Designing a minibinder against a Pseudomonas entomophila immunity protein

The binder covers a surface made largely of loops, bordered by strands and helices, on an NTF2 fold immunity protein domain-containing protein from Pseudomonas entomophila. Arginines and lysines are plentiful here, alongside glycines and a few hydrophobic side chains.

Target sequence: MSAVDTLKGFLEAMLAWEVSLNSKKRSSDYKENSDSRDQINKGARKELAAIFDKFLTERAVAGLGKAKMDALGTGRPPEYEQEILADTLTPEGKGMSVETLRDKGLKQRLKYVFVESPEGPRLNELYIFRGEQVGWARRSSV

Starting binder, a helical design of 66 residues: SPEARQVAAQLLELARIDPARRPFALDLYRQFRKLVRDEPGDNPEILYGFRREVVDLQAEYRESQQ

In silico complex, binder last:
């Protein structure tokens, strides 16, 4: 399974998670009942943990994943609606990297860095392009 | 809203203090102003995305000063 196929699966899972939680955040249960809100958030964190267990390295779970888990942020338009630039797939370190474009809402160019594992490529680092002078800056959260 | 005004002010301050990231901070400011204009009122999902970027740009600036 290529890094591009892995990234596609990751972005699809995260998008579904984001859209679902965003919808729940607008419900009366979430807005008006703190017990319901806590249960919805607990479920959302459990879903993220399952996604991260499948797609991230242990290092990335502890950093990139934990930051997302803590925040539970969801965007509108969705932040995981991204175009994979398959022609940017290239060796990086002991693995592969591939770029995406987010062209709705905040316009961003991102780089996903994967390492090899017995289960296939796993996301280890994420970068955002800050222009030619700065180059790629490491992101703290997925 | 006060939160939206804070985001706008933070982006402009970043543009002022960080020449390397100024074009990105100004572009984000322009995008923010357009989105707030097109969707007036309180919109936490829009603010979240820009707040996330402000936090990252602030951290990058601090690291660049070390």
């Amino acid at each position: 399974m290529s890094a591009v196929d892995t990234l596609k699966g990751f972005l699809e899972a995260m998008l579904a998670w984001e859209v679902s939680l965003n919808s729940k955040k607008r419900s009366s249960d979430y807005k008006e009942n703190s017990d319901s809100r806590d249960q919805i958030n607990k479920g959302a964190r459990k879903e993220l943990a399952a996604i991260f267990d499948k797609f991230l390295t242990e290092r990335a779970v502890a950093g990139l994943g934990k930051a997302k888990m803590d925040a539970l942020g969801t965007g509108r338009p969705p932040e995981y609606e991204q175009e994979i630039l398959a022609d940017t797939l290239t060796p990086e370190g002991k693995g592969m990297s591939v770029e995406t474009l987010r062209d709705k809402g905040l316009k961003q160019r991102l780089k996903y860095v994967f390492v090899e594992s017995p289960e296939g490529p796993r996301l280890n680092e994420l970068y955002i392009f800050r222009g030619e002078q700065v180059g790629w800056a490491r992101r703290s959260s997925v | 809203s006060p939160e939206a005004r804070q985001v706008a002010a933070q982006l402009l301050e970043l543009a002022r203090i960080d020449p390397a990231r100024r074009p990105f901070a100004l572009d984000l400011y322009r995008q923010f102003r357009k989105l707030v204009r097109d969707e007036p009122g309180d919109n936490p999902e829009i603010l979240y995305g820009f707040r996330r970027e402000v936090v990252d740009l602030q951290a990058e600036y601090r690291e660049s000063q070390q």

All structures and binding outcomes here are computed predictions, and none has been measured experimentally. Each trial edits the baseline, meaning the best design so far.

Trial 1. Q31R, in helix 2, strengthens predicted binding and enters the baseline. Gln31 hydrogen-bonds to the backbone of target Lys107, whereas arginine only grazes target Gly105 and Leu106. A hydrogen bond and a salt bridge also disappear elsewhere, so the contacts do not explain the gain.

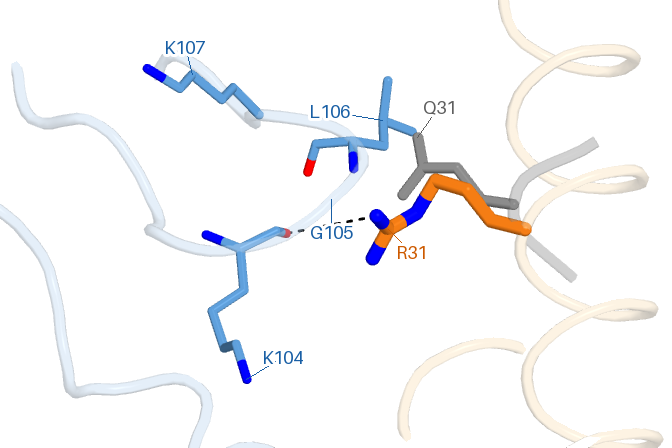
Q31R beside target Gly105, Leu106 and Lys107, with the old side chain gray, the new one orange and target residues blue. Only one of the repeated predictions is pictured each time, with dashes for its possible hydrogen bonds; the description keeps to bonds found in a majority of the models.

Trial 2. With G49E, in helix 3, predicted binding is stronger, and the edit is kept. Glycine has no lasting contact, while glutamate rests against target Gly75 and forms a salt bridge with target Arg102. Binder Glu53 also regains its bridge to target Arg130. These pairings probably outweigh repulsion from nearby target Glu79.

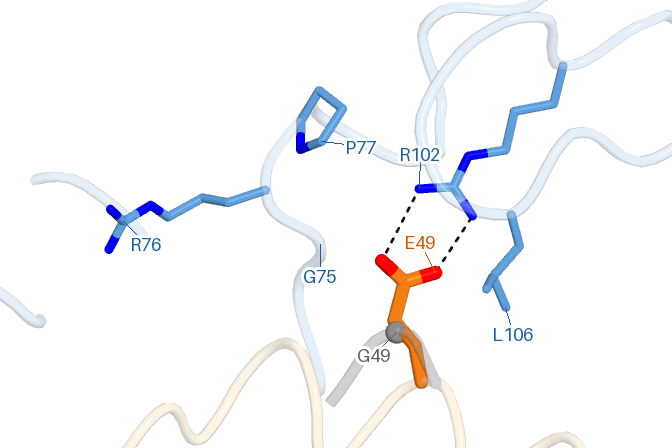
G49E with target Gly75, Arg102 and Leu106.

Trial 3. E49Y makes predicted binding much weaker. Tyrosine touches more of the target and hydrogen-bonds to its Arg102 and the backbone of its Pro77, but the salt bridge is gone. Charge pairing seems to matter more here than contact area.

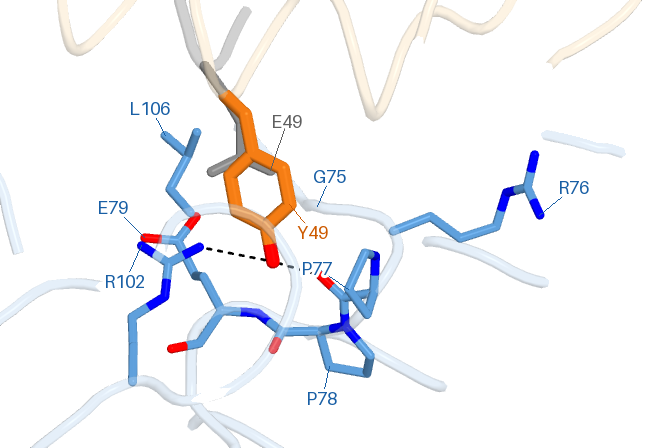
E49Y among target Pro77, Glu79 and Arg102.

Trial 4. R52Y, in helix 3, also gives much weaker predicted binding. Arginine, although close to target Lys68 and Arg139, pairs with target Glu79 and hydrogen-bonds to the backbone of target Val142. Tyrosine instead lies against target Arg139 and Ser141, bonding to the latter's backbone. The lost pairing or an awkward fit of the ring could be responsible.

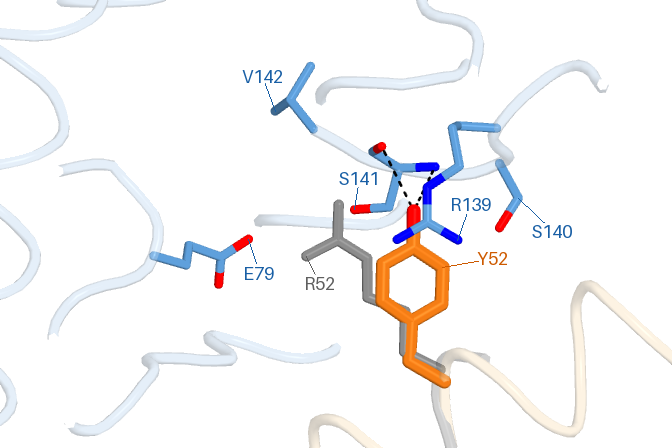
R52Y near target Glu79, Arg139, Ser141 and Val142.

Trial 5. Together, R21K, E45K and E60A weaken predicted binding greatly. In the baseline, Arg21 touches target Val134, Glu45 lies along target Thr74 to Arg76, and Glu60 pairs with target Arg130. The variant cannot be placed reliably, so its contacts are unknown. Losing two acids against a basic surface is a plausible cause, but no single edit can be blamed.

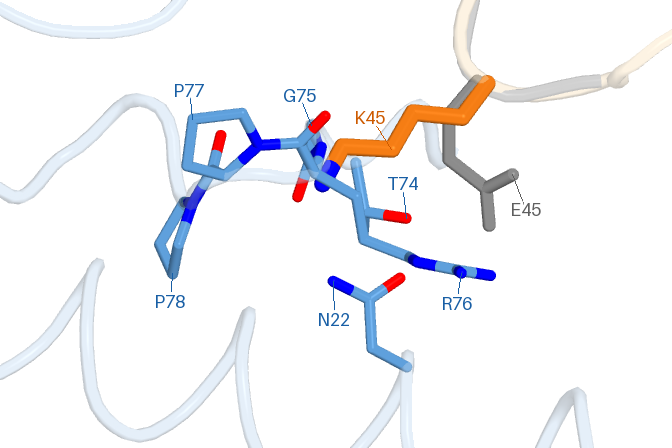
E45K, with the variant laid onto the baseline's pose, near target Thr74, Gly75 and Arg76.

Trial 6. E45D, in helix 3, leaves predicted binding about the same and is not kept. The shorter acid retains glutamate's packing, adding salt bridges to target Arg26 and Arg76 and a hydrogen bond to target Thr74. Contacts lost by binder Tyr48, Phe50 and Arg52 may offset these gains.

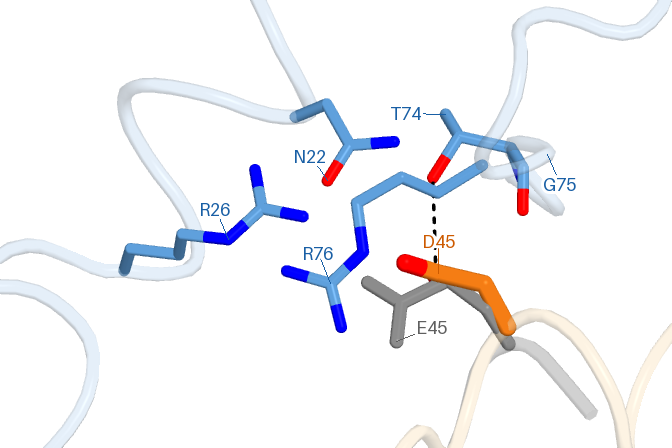
E45D with target Arg26, Thr74 and Arg76.

Trial 7. Combining A20I, E45D and R52M yields weaker predicted binding. Ile20 settles against target Gln133, which alanine only brushes, and Asp45 pairs with target Lys25 while leaving target Gly75 and Arg76. Met52 loses arginine's salt bridge and backbone hydrogen bond. Since E45D alone is neutral, the other edits or the combination probably carry the cost.

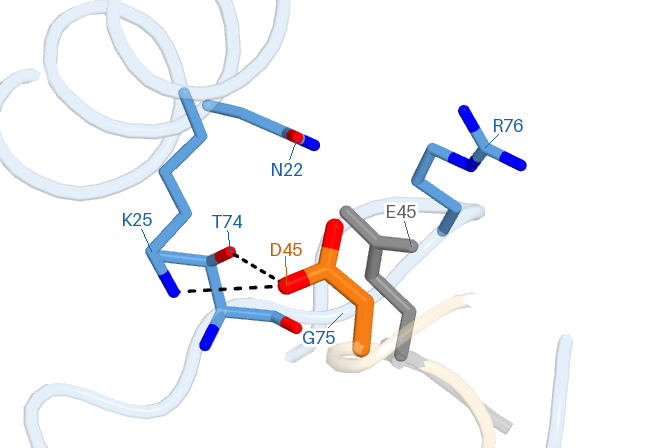
E45D with target Lys25, Thr74 and Arg76.

Trial 8. After F24Y, R31Q and V54I, predicted binding is stronger, and all three enter the baseline. Tyr24, in helix 2, keeps the ring against target Arg130 and adds a hydrogen bond to it. Gln31 undoes the first edit and restores the bond to the backbone of target Lys107, while position 54 still has no stable target contact. The new hydroxyl is an appealing explanation, but its effect is not isolated.

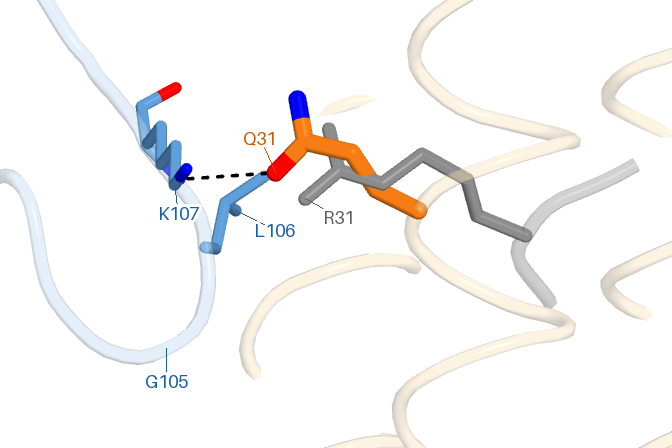
R31Q beside target Gly105, Leu106 and Lys107.

Trial 9. A25V makes no appreciable difference to predicted binding, so the baseline stands. Neither side chain at this helix 2 position engages the target, which probably explains the indifference.

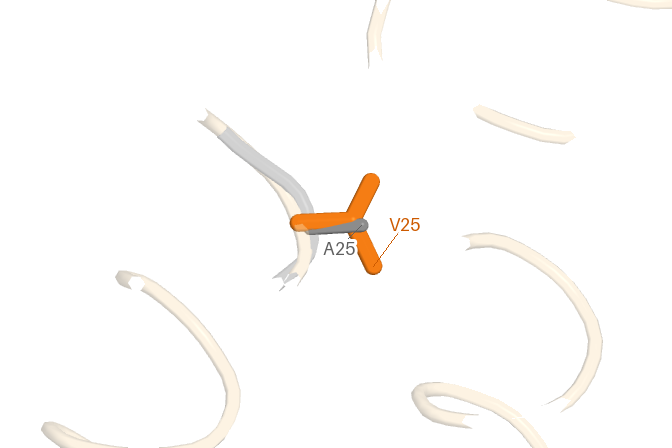
A25V, with no target residue close enough to draw.

Trial 10. R21K, D56E and L57Y jointly weaken predicted binding. Lys21 keeps contact with target Val134 and reaches target Arg130. In helix 3, Glu56 still bonds to target Ser140 but loses aspartate's salt bridge to target Arg139, and Tyr57 scarcely meets target Arg130, on which leucine rests. The larger side chains may fit less well, though their effects cannot be separated.

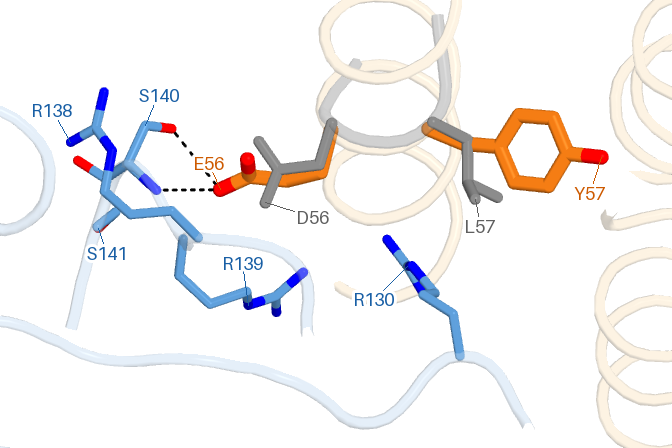
D56E and L57Y near target Arg130, Arg139 and Ser140.

Trial 11. With D56Q, predicted binding is essentially unchanged, and aspartate stays. Glutamine gives up the bridge to target Arg139 but keeps a hydrogen bond to target Ser140 and adds others to the target backbone at Arg138 and Ser140. These apparently compensate for the charge.

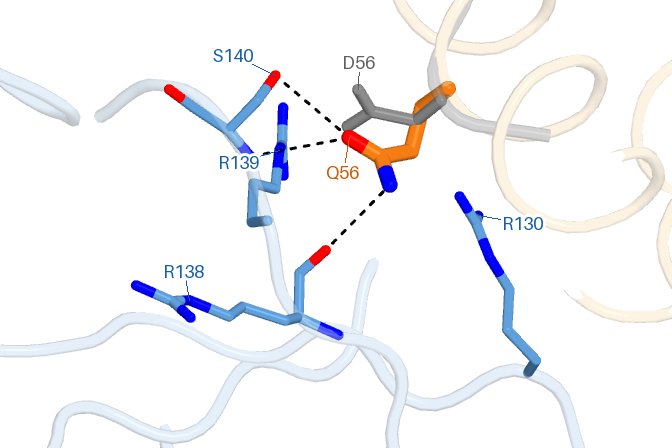
D56Q with target Arg138, Arg139 and Ser140.

Trial 12. L26E and R33V in helix 2, with G41D in the following loop, leave predicted binding about level and are dropped. None of these positions holds a target contact before or after, suggesting that extra negative charge does little without a partner.

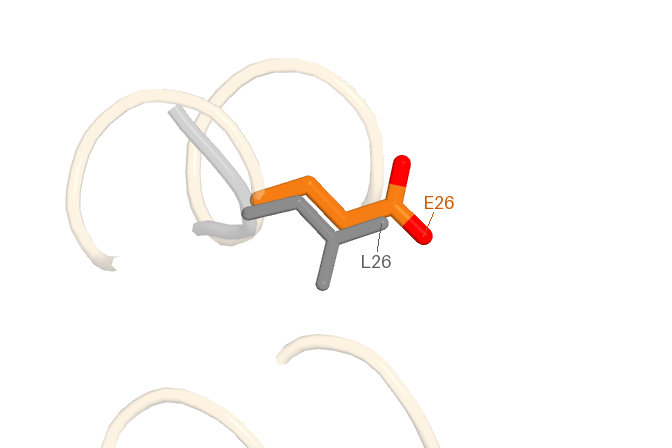
L26E, with no target residue near enough to show.

Trial 13. E53Q, in helix 3, has little effect on predicted binding and is not adopted. Glutamate bridges target Arg130 and Arg139 and bonds to target Gln108. Glutamine only hydrogen-bonds to that Arg130 and keeps the packing against target Leu106, and binder Asp56 loses its salt bridge too. The contacts do not explain why this costs so little.

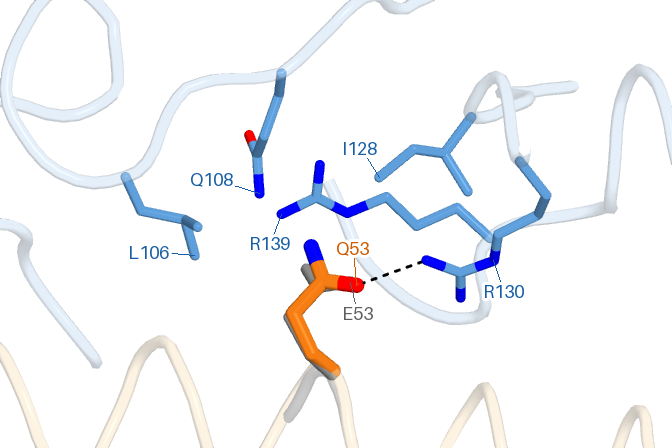
E53Q among target Leu106, Gln108, Arg130 and Arg139.

Trial 14. Under L26E, E39N and G41D, predicted binding holds roughly steady, and the baseline remains. Positions 26 and 41 again make no lasting contact. Asn39 loses the loop glutamate's salt bridge to target Arg76, and binder Glu45 loses its own, so pairing with this arginine looks dispensable.

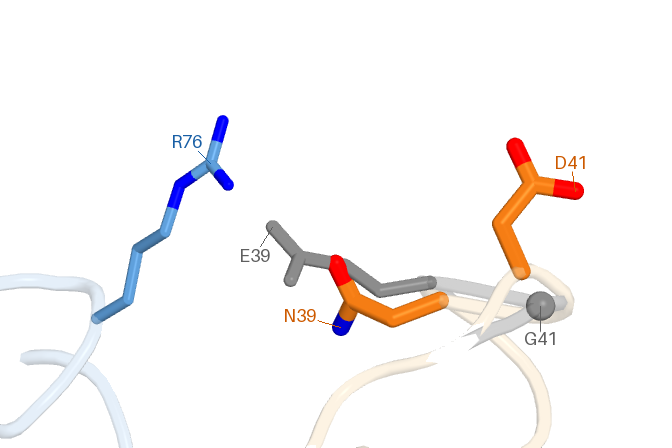
E39N and G41D near target Arg76.

Trial 15. F50W, in helix 3, weakens predicted binding. Both rings lie against target Leu106, but with tryptophan, binder Glu45 loses its bridges to target Arg26 and Arg76, while binder Tyr48 gains a hydrogen bond to target Lys68. The bulkier ring may shift how the helix sits.

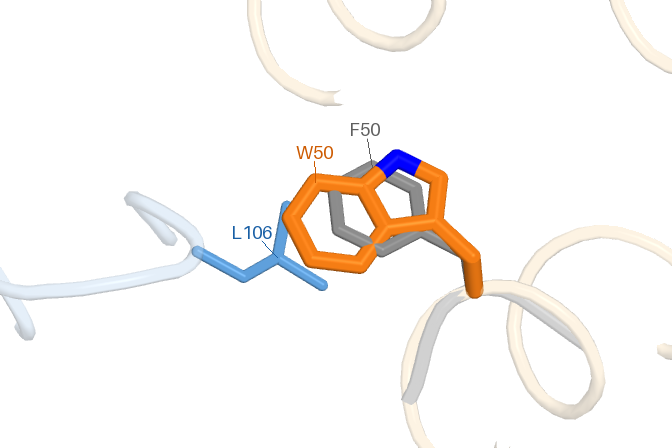
F50W beside target Leu106.

Trial 16. E60I, late in helix 3, leaves predicted binding much weaker. Glutamate pairs with target Arg130 and touches target Ala137, whereas isoleucine hardly reaches either. Binder Tyr24 also loses its hydrogen bond to that arginine, suggesting that the acid holds it in place for other contacts.

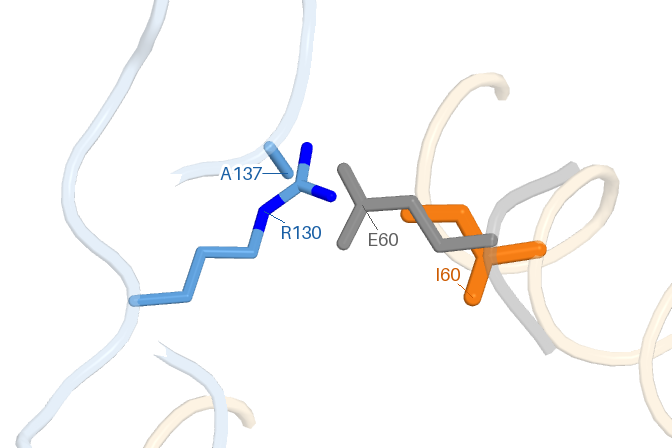
E60I with target Arg130 and Ala137.

Trial 17. F50M, R52Q and L57I produce about the same predicted binding and are not kept. Met50 and Ile57 preserve packing against target Leu106 and Arg130 respectively, while Gln52 loses arginine's polar contacts and just skims target Ser141. Unless the other edits compensate, position 52 does not need a charge, which points to the ring as the likelier problem in R52Y.

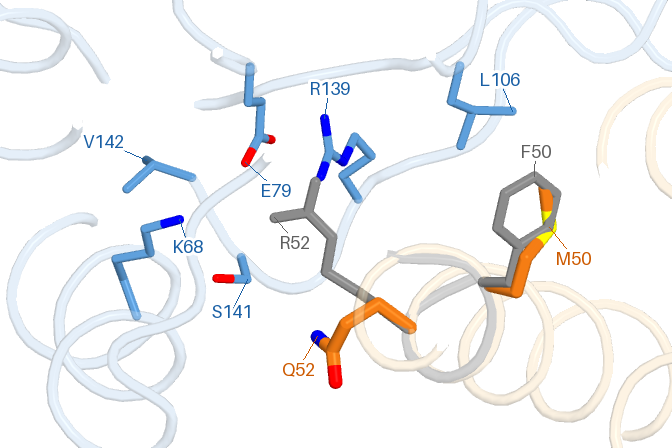
R52Q and F50M near target Glu79, Leu106 and Ser141.

The best design is the baseline from trial 8. It differs from the start by F24Y, G49E and V54I, and has much stronger predicted binding and a confidently modelled interface.

Final sequence: SPEARQVAAQLLELARIDPARRPYALDLYRQFRKLVRDEPGDNPEILYEFRREIVDLQAEYRESQQ

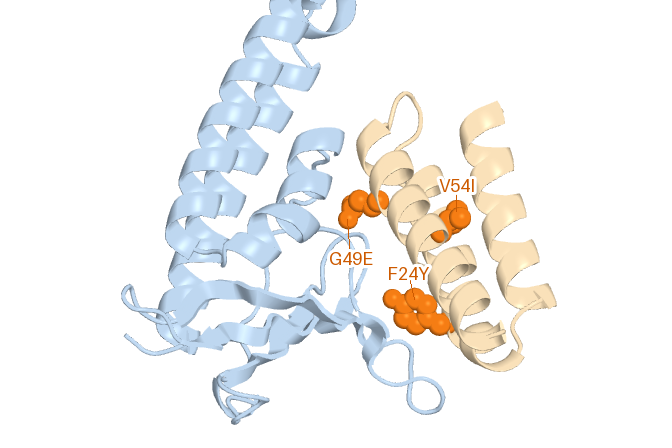
The final complex, with the target pale blue, the binder pale orange and side chains changed from the start as orange spheres.

The predictions favor a binder whose helix 3 places acids directly against the target's arginines. The clearest cases are binder Glu49 facing target Arg102 and binder Glu60 facing target Arg130. Around that second arginine, the best design also supplies Tyr24 and Leu57, though neither is tested alone. Binder position 45 accepts either acid, and positions 53 and 56 each tolerate glutamine as a hydrogen-bonding substitute. Against target Leu106, binder position 50 suits a hydrophobic side chain such as phenylalanine or, in combination with other edits, methionine.

The predictions disfavor tyrosine at binder positions 49 and 52, tryptophan at 50 and isoleucine at 60. Added bulk is no substitute for a well-placed acid here, and edits confined to positions off the interface bring no clear predicted gain.